Designing a nanobody against the bacillibactin transport regulator

A glycine sits just past the end of a helix in the bacillibactin transport regulator from Bacteroidota. With no side chain, it leaves the backbone open to a binder's approach, next to a patch of hydrophobic residues bordered by charged ones. This was the site for a nanobody design run in which a script chose the mutations. All structures and binding effects here are model predictions, and experiments might show something different.

The target, possibly one domain of the full protein: MKDVTGQTVSQHIQDRVILEAKRLLYHSDKSVKEIAFELGYDDYPYFSRLFAKNTGISALAFRNKRYD

The starting nanobody: QVQLVESGGGVVQTGDSLMLSCTVSGHIPLFAVLGWFRQTPRKQREFVAAIIPSIGLTIYGNSVKGRFTVSRDNAKNMVYLRMNSLKPEDTAVYFCAVGGPIPGDELRPEDYKYWGQGTQVTVSS

Modelled complex:
């Protein structure tokens, strides 16, 4: 299923998931595994790959940048 | 741990409207998908519509697009299916179900972990 831009519904969902993941990484000390679970991902390795694919860096690396 | 209860089914006539409710109890993930499916005897469950209640994103099956609307009341942990312009072909048992945010396949029943027991909708000629 695609929207008017050619993106699938799943791509829209992934964008919102990544936005919320970034927020949780920045504003909390929850582990990456805890964040994945709260967002609906039982498969933590899958979530980790999704995050890195969409952002270009690991979730842990992203969190560490909040102190730059 | 998650329980789903459908309500609002009944017998109506062609052209009528009906609203189904799904009450969700228990903990669901932030981006859970709540789907509506329907089933007649001898057929597989057919996708009707879905919503991600946290963000309000809705998805409709082709056979119901333009006639059915999914909505939410997050304060009550409820999701609704408003069915307008009902046809005899809409006669089925309607189920709500919850799954996770799975890429590309919100339409498949096998991707949903929790299911309600269903509510009958019968549309007379």
């Amino acid at each position: 299923m695609k929207d008017v831009t050619g993106q699938t519904v799943s791509q829209h969902i992934q964008d919102r998931v990544i936005l919320e993941a970034k927020r949780l990484l920045y504003h909390s000390d929850k582990s990456v595994k805890e964040i994945a679970f709260e967002l609906g991902y039982d498969d933590y390795p899958y979530f980790s790959r999704l995050f890195a694919k969409n952002t270009g860096i690991s979730a842990l690396a992203f969190r560490n940048k909040r102190y730059d | 741990q998650v329980q789903l209860v459908e309500s609002g089914g009944g017998v109506v006539q062609t052209g009528d409207s009906l609203m189904l409710s799904c009450t969700v109890s228990g903990h669901i993930p932030l981006f859970a998908v709540l789907g509506w499916f329907r089933q007649t005897p001898r057929k597989q469950r057919e996708f009707v519509a879905a919503i991600i209640p946290s963000i309000g994103l809705t998805i409709y099956g082709n056979s119901v697009k333009g006639r059915f609307t999914v909505s939410r009341d997050n304060a009550k942990n409820m999701v609704y299916l408003r069915m307008n312009s009902l046809k005899p072909e809409d006669t089925a048992v309607y189920f709500c179900a919850v799954g996770g945010p799975i890429p590309g396949d919100e339409l498949r029943p096998e991707d949903y972990k929790y299911w309600g027991q269903g509510t009958q909708v019968t549309v007379s000629s």

Numbering runs sequentially along each chain and follows no antibody scheme. In the binder's first recognition loop, CDR1, Pro29 rested on that glycine, target Gly40. Binder Leu30 made a backbone hydrogen bond to target Glu38, and binder Phe31 lay among target Arg16, Val17, Glu20 and Leu39. CDR2 covered the helix bearing target Val9, Ile13 and Arg16, while CDR3 reached target Ser10, Gly40, Tyr41, Asp42 and Tyr46. Each mutant was built from the best binder so far, the incumbent, and compared with it.

In this model, valine 33 to alanine with serine 54 to lysine appeared to leave the nanobody better at binding. Position 33 made no lasting target contact before or after. Lys54 grazed target Arg16 and Glu20, which the serine had not, while CDR3 lost contacts with target Tyr46 and Ser10. A positive charge near Glu20 may have helped, though neither mutation was tested alone. Both were carried forward.

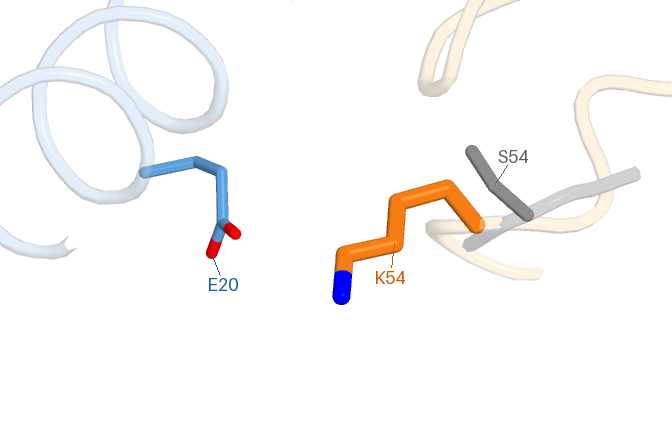
Serine 54 to lysine beside target Glu20, with the old side chain gray, the new one orange and the target blue. Here and below, any dashes link polar atoms that lie close in one sampled model; the text counts only contacts that most of the models share.

Introduced into this binder, proline 29 to serine and isoleucine 102 to valine were a large predicted setback. Pro29 had rested on target Gly40, and Ile102 in CDR3 had brushed target Ser10 and Ile13. The model could not place the mutant reliably. Losing proline's rigid ring may have loosened CDR1.

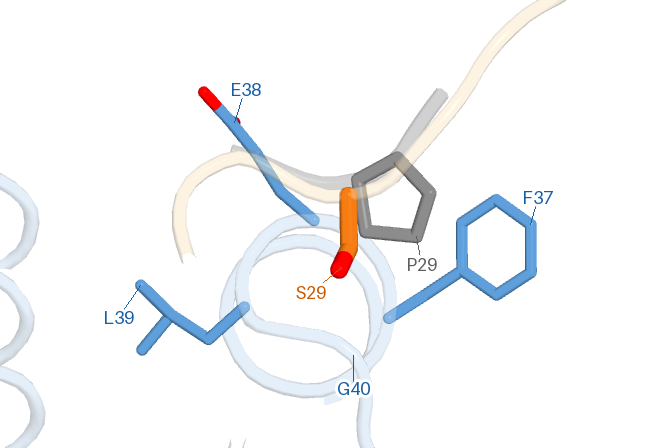
Proline 29 to serine, with target Phe37 through Gly40.

With isoleucine 55 to aspartate and proline 101 to leucine, predicted affinity fell far below the incumbent's. Ile55 had leaned on target Arg16, and Pro101 had nestled among target Val17, Leu39, Gly40 and Tyr41. Aspartate could in principle pair with arginine, but no convincing complex emerged. Leucine may have fitted poorly where the compact proline had been.

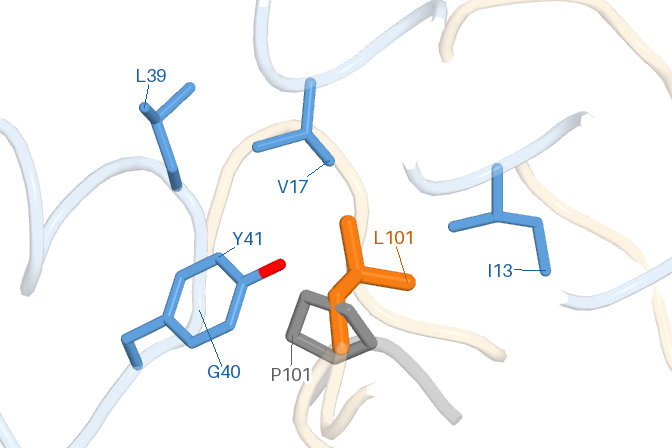
Proline 101 to leucine among target Ile13, Val17, Leu39, Gly40 and Tyr41.

The computed effect of proline 29 to arginine with proline 103 to glutamate was positive. Arg29 kept the contact with target Gly40, lay against Phe37 and formed a salt bridge with Asp42. Pro103 had only skimmed target Ser10 and Gln14, whereas Glu103 pressed against target Tyr46 and hydrogen-bonded to it. Both longer side chains reached suitable polar partners, so either could explain the gain. This mutant became the incumbent.

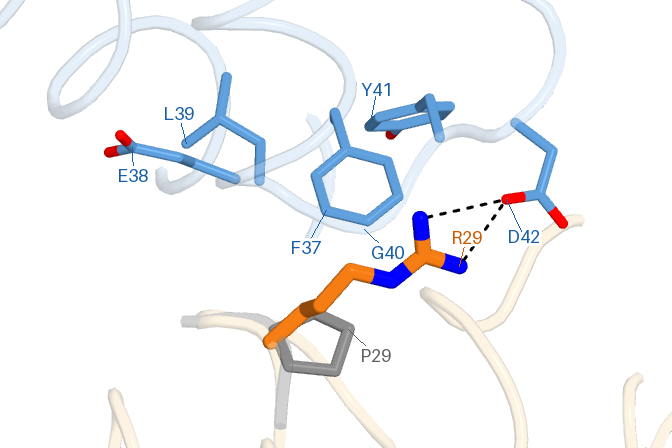
Proline 29 to arginine, with target Phe37 through Asp42.

The mutant combining leucine 30 to histidine and isoleucine 52 to phenylalanine was expected to bind far less avidly than the incumbent. Leu30 had touched target Glu20 and Leu39 and bonded to the Glu38 backbone. His30 instead hydrogen-bonded to target Asp42 and the Phe37 backbone, while position 52 stayed on target Ile13. The binder shifted, and although CDR2 gained contacts, Arg29 lost its hold, which probably cost more.

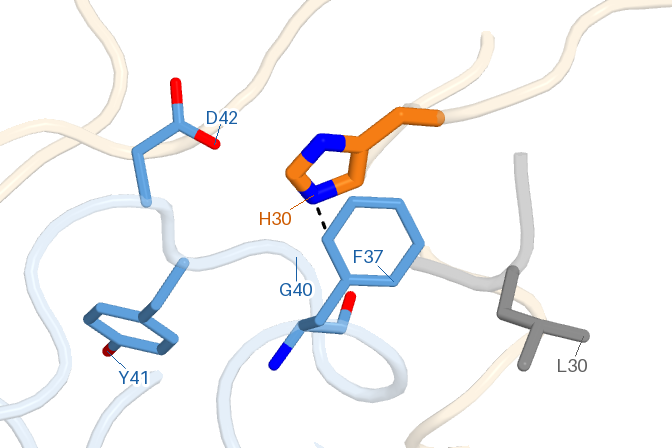
Leucine 30 to histidine near target Phe37 and Asp42, with the old binder laid onto the new pose.

Given leucine 30 to valine and isoleucine 52 to histidine, the model expected greatly diminished binding. It found no dependable arrangement for the pair. The shorter valine may have fallen short of target Leu39, and histidine put a polar ring where isoleucine had met the hydrophobic target Ile13.

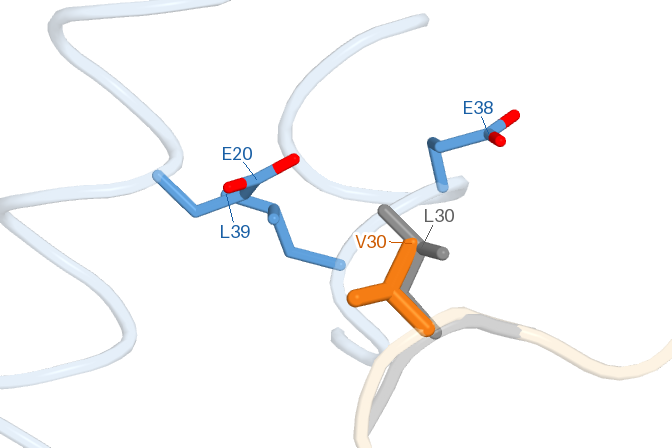
Leucine 30 to valine beside target Glu20, Glu38 and Leu39.

Leucine 57 to phenylalanine with lysine 113 to asparagine appeared, in the model, to leave a much poorer binder. Position 57 moved from target Ile13 to Val9, and position 113 lost a faint contact with target Asp42. A backbone hydrogen bond that the incumbent made between binder Phe31 and target Leu39 also vanished, suggesting a disturbance beyond the mutated loops.

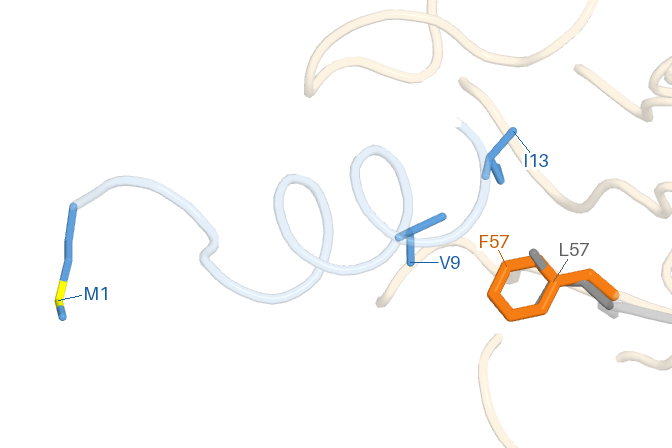
Leucine 57 to phenylalanine, with target Met1, Val9 and Ile13.

Introduced together, arginine 29 to proline and phenylalanine 31 to asparagine were a severe setback for modelled binding. The mutant's position on the target was uncertain. Proline could not keep the salt bridge to target Asp42, but earlier designs had docked with it. Suspicion therefore fell more on the small, polar asparagine, which replaced a ring covering target Val17 and Leu39.

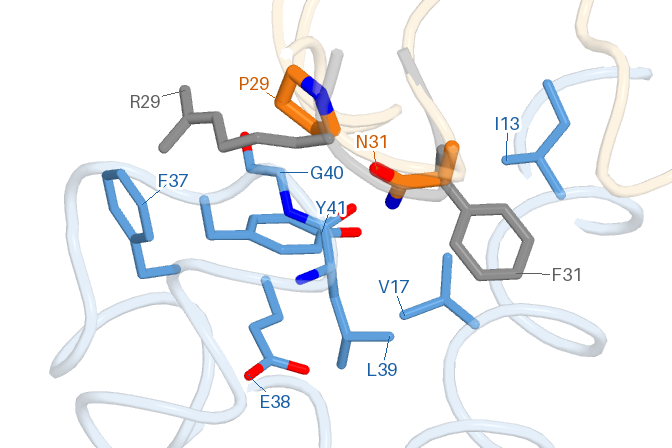
Arginine 29 to proline and phenylalanine 31 to asparagine, laid onto the earlier pose near target Val17, Leu39 and Gly40.

After arginine 29 to methionine and leucine 30 to valine, computed affinity was sharply diminished. No trustworthy complex was obtained. Methionine offered much of arginine's length but no charge for target Asp42, and valine had less reach toward target Glu20 and Leu39, so two neighboring holds may have weakened at once.

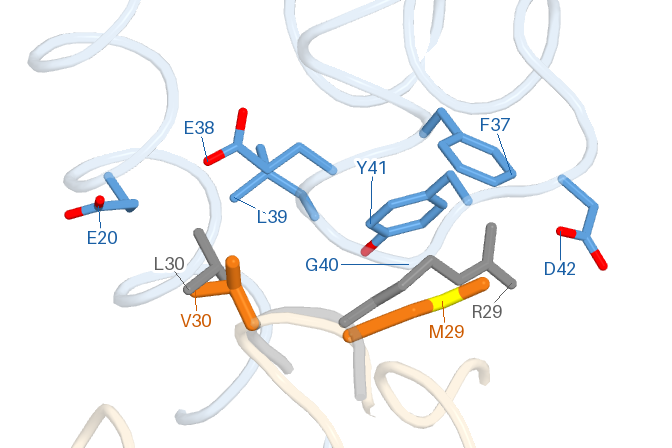
Arginine 29 to methionine and leucine 30 to valine, with target Glu20 and Phe37 through Asp42.

The predicted effect of leucine 30 to arginine with lysine 54 to leucine was strongly negative. In the incumbent, Lys54 formed a salt bridge with target Glu20, and Leu30 lay against the same residue. Swapping the charged and hydrophobic roles gave no clear binding mode, hinting that the placement of the charge mattered.

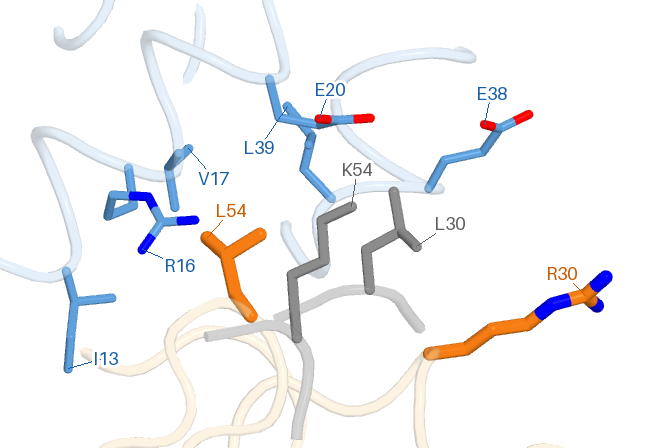
Leucine 30 to arginine and lysine 54 to leucine, laid onto the earlier pose near target Arg16, Glu20 and Leu39.

The mutant with arginine 29 to threonine and lysine 54 to asparagine was predicted to bind much less avidly. Short, neutral side chains replaced the partners of target Asp42 and Glu20. The model could not settle on a complex, plausibly because both salt bridges were removed together.

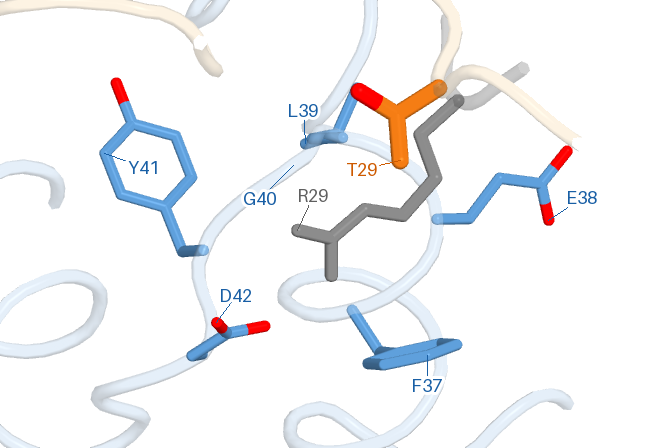
Arginine 29 to threonine, with target Phe37 through Asp42.

Given isoleucine 102 to tyrosine and glutamate 103 to isoleucine, the model expected far weaker binding. Ile102 had sat against target Ile13, but the larger tyrosine went to target Tyr41. Ile103, unable to make glutamate's hydrogen bond to target Tyr46, merely brushed Ser10. Binder Phe31 also lost its backbone bond to target Leu39. The new aromatic contact apparently could not repay these losses.

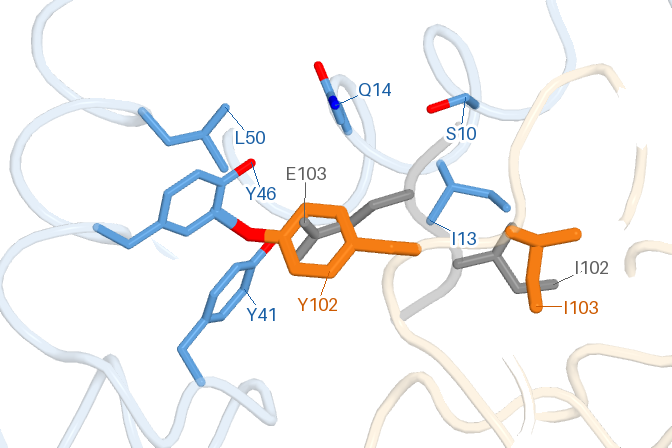
Isoleucine 102 to tyrosine and glutamate 103 to isoleucine, with target Ser10, Ile13, Tyr41 and Tyr46.

In this model, isoleucine 55 to arginine with glycine 104 to tyrosine seemed to leave the nanobody far worse at binding. No reliable structure of the complex resulted. Arginine may have been repelled by target Arg16, which Ile55 had leaned on, and tyrosine added bulk where glycine had just grazed target Ser10.

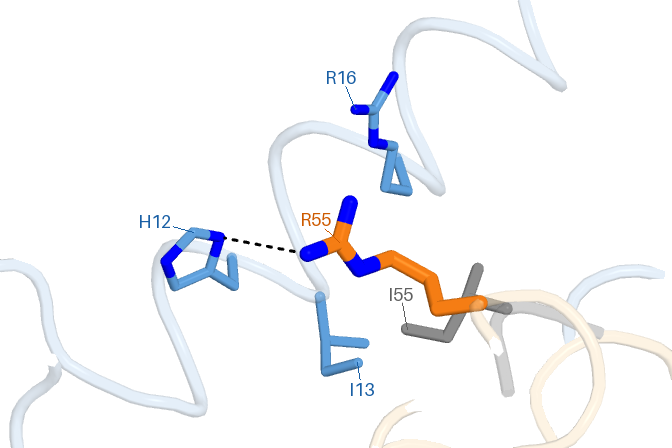
Isoleucine 55 to arginine beside target His12, Ile13 and Arg16.

Placed in the incumbent, arginine 29 to alanine and isoleucine 55 to proline were a major predicted setback. Ala29 only skimmed target Phe37 through Gly40 and had no salt bridge. Position 55 left target Arg16 for Ile13, which binder Ile102 no longer touched. New contacts elsewhere, including binder His27 on target Phe37, did not appear to compensate.

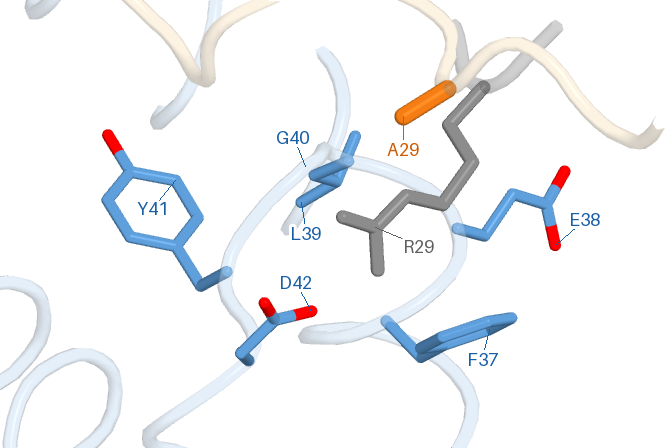
Arginine 29 to alanine, with target Phe37 through Asp42.

With arginine 29 to proline and glycine 100 to arginine, modelled affinity was diminished. Pro29 kept target Gly40 but gave up Phe37 and Asp42, while Arg100, like the glycine, hardly reached Gly40. Binder Lys113 picked up a salt bridge to target Asp42, perhaps softening the loss, but binder Lys54 lost its bridge to target Glu20.

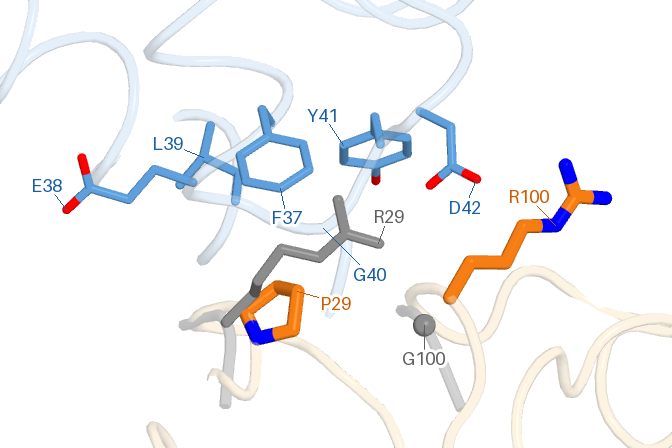
Arginine 29 to proline and glycine 100 to arginine, with target Phe37 through Asp42.

The effect of leucine 30 to phenylalanine with phenylalanine 31 to methionine on predicted binding was very negative. The original pair had covered target Arg16, Val17, Glu20 and Leu39, and the mutant could not be docked with confidence. Both replacements were hydrophobic, which suggested that shape mattered here too.

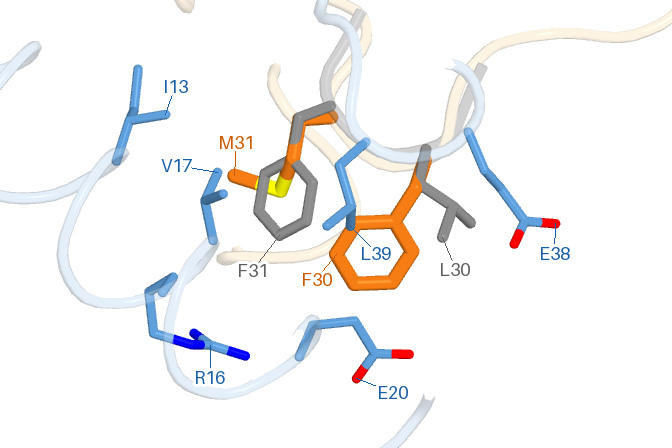
Leucine 30 to phenylalanine and phenylalanine 31 to methionine near target Arg16, Val17, Glu20 and Leu39.

The mutant pairing arginine 29 to proline with isoleucine 102 to leucine was expected to bind less avidly than the incumbent. Again Pro29 held only target Gly40, and binder Lys113 took over the bridge to target Asp42. Leu102 stayed on target Ile13, but binder Leu57 came away from it. Either loss of contact could have contributed.

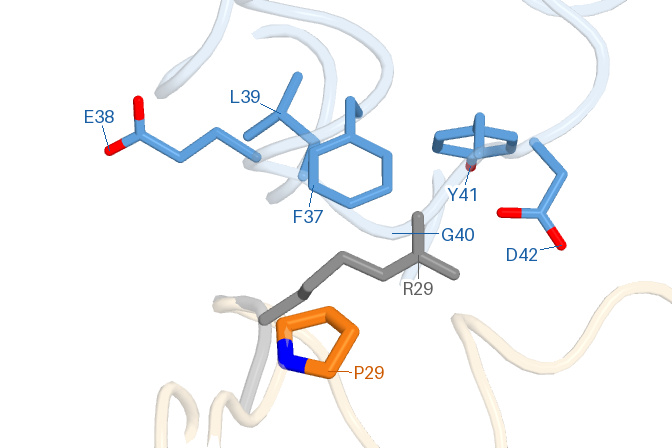
Arginine 29 to proline beside target Phe37 through Asp42.

Given leucine 57 to phenylalanine and isoleucine 59 to valine, the model expected binding to drop steeply. Leu57 had touched target Ile13 and Ile59 target Val9, but the mutant had no well-defined placement. Enlarging one side chain while trimming the other may have spoiled the fit along that helix.

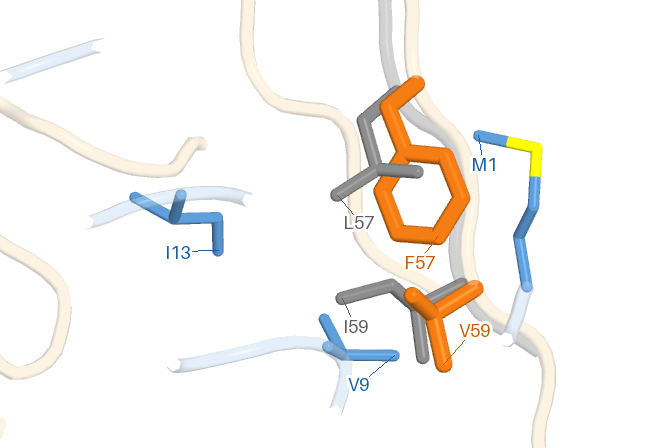
Leucine 57 to phenylalanine and isoleucine 59 to valine, laid onto the earlier pose near target Met1, Val9 and Ile13.

In the model, isoleucine 55 to tryptophan with proline 101 to methionine appeared to leave a far weaker binder. Ile55 had met target Arg16, and Pro101 target Gly40 and Tyr41. With no credible complex to inspect, crowding by the larger side chains remained only a guess.

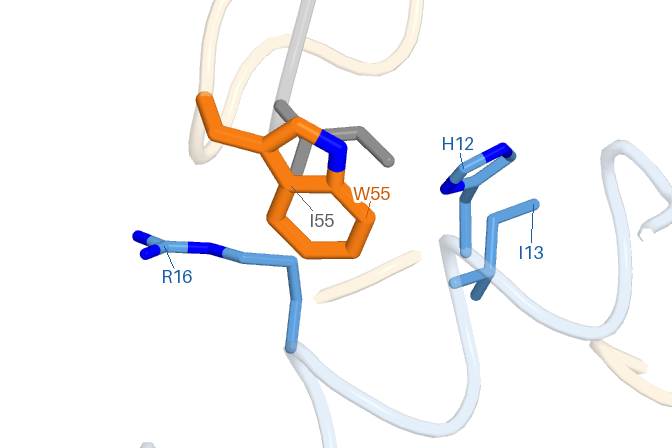
Isoleucine 55 to tryptophan beside target His12, Ile13 and Arg16.

The best design overall was the fourth mutant, carrying proline 29 to arginine, valine 33 to alanine, serine 54 to lysine and proline 103 to glutamate. It was predicted to bind far better than the starting nanobody, with moderate confidence in the modelled interface.

Its sequence: QVQLVESGGGVVQTGDSLMLSCTVSGHIRLFAALGWFRQTPRKQREFVAAIIPKIGLTIYGNSVKGRFTVSRDNAKNMVYLRMNSLKPEDTAVYFCAVGGPIEGDELRPEDYKYWGQGTQVTVSS

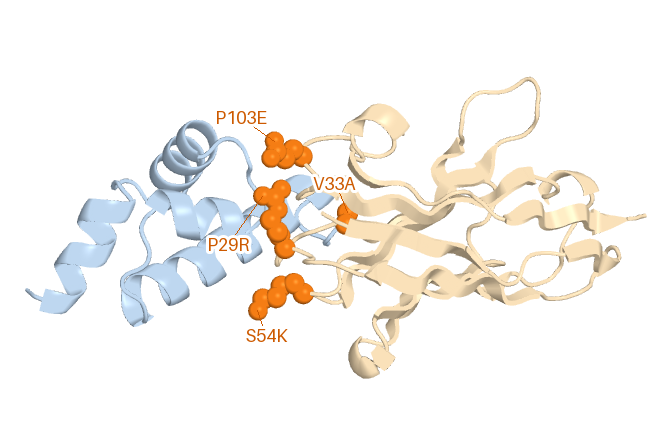
The whole final complex, with the target pale blue, the binder pale orange and the side chains that differ from the start as orange spheres.

Because mutations always came in pairs, lessons about single positions are inferences. The predictions favored a closely fitted hydrophobic center. Binder Leu30 and Phe31 covered the patch around target Val17, Glu20 and Leu39, and their backbones bonded to target Glu38 and Leu39. Branched aliphatic side chains at binder positions 52, 55, 57, 59 and 102 lined target Val9, Ile13 and Arg16, and the compact binder Pro101 sat on target Gly40 and Tyr41.

Around that center, the predictions favored long, charged binder side chains with a partner in reach: Arg29 for target Asp42, Lys54 for target Glu20 and Glu103 for target Tyr46. They disfavored mutants that removed those charges, reshaped binder Leu30 or Phe31, replaced Pro101, or put aromatic or charged residues into the aliphatic lining.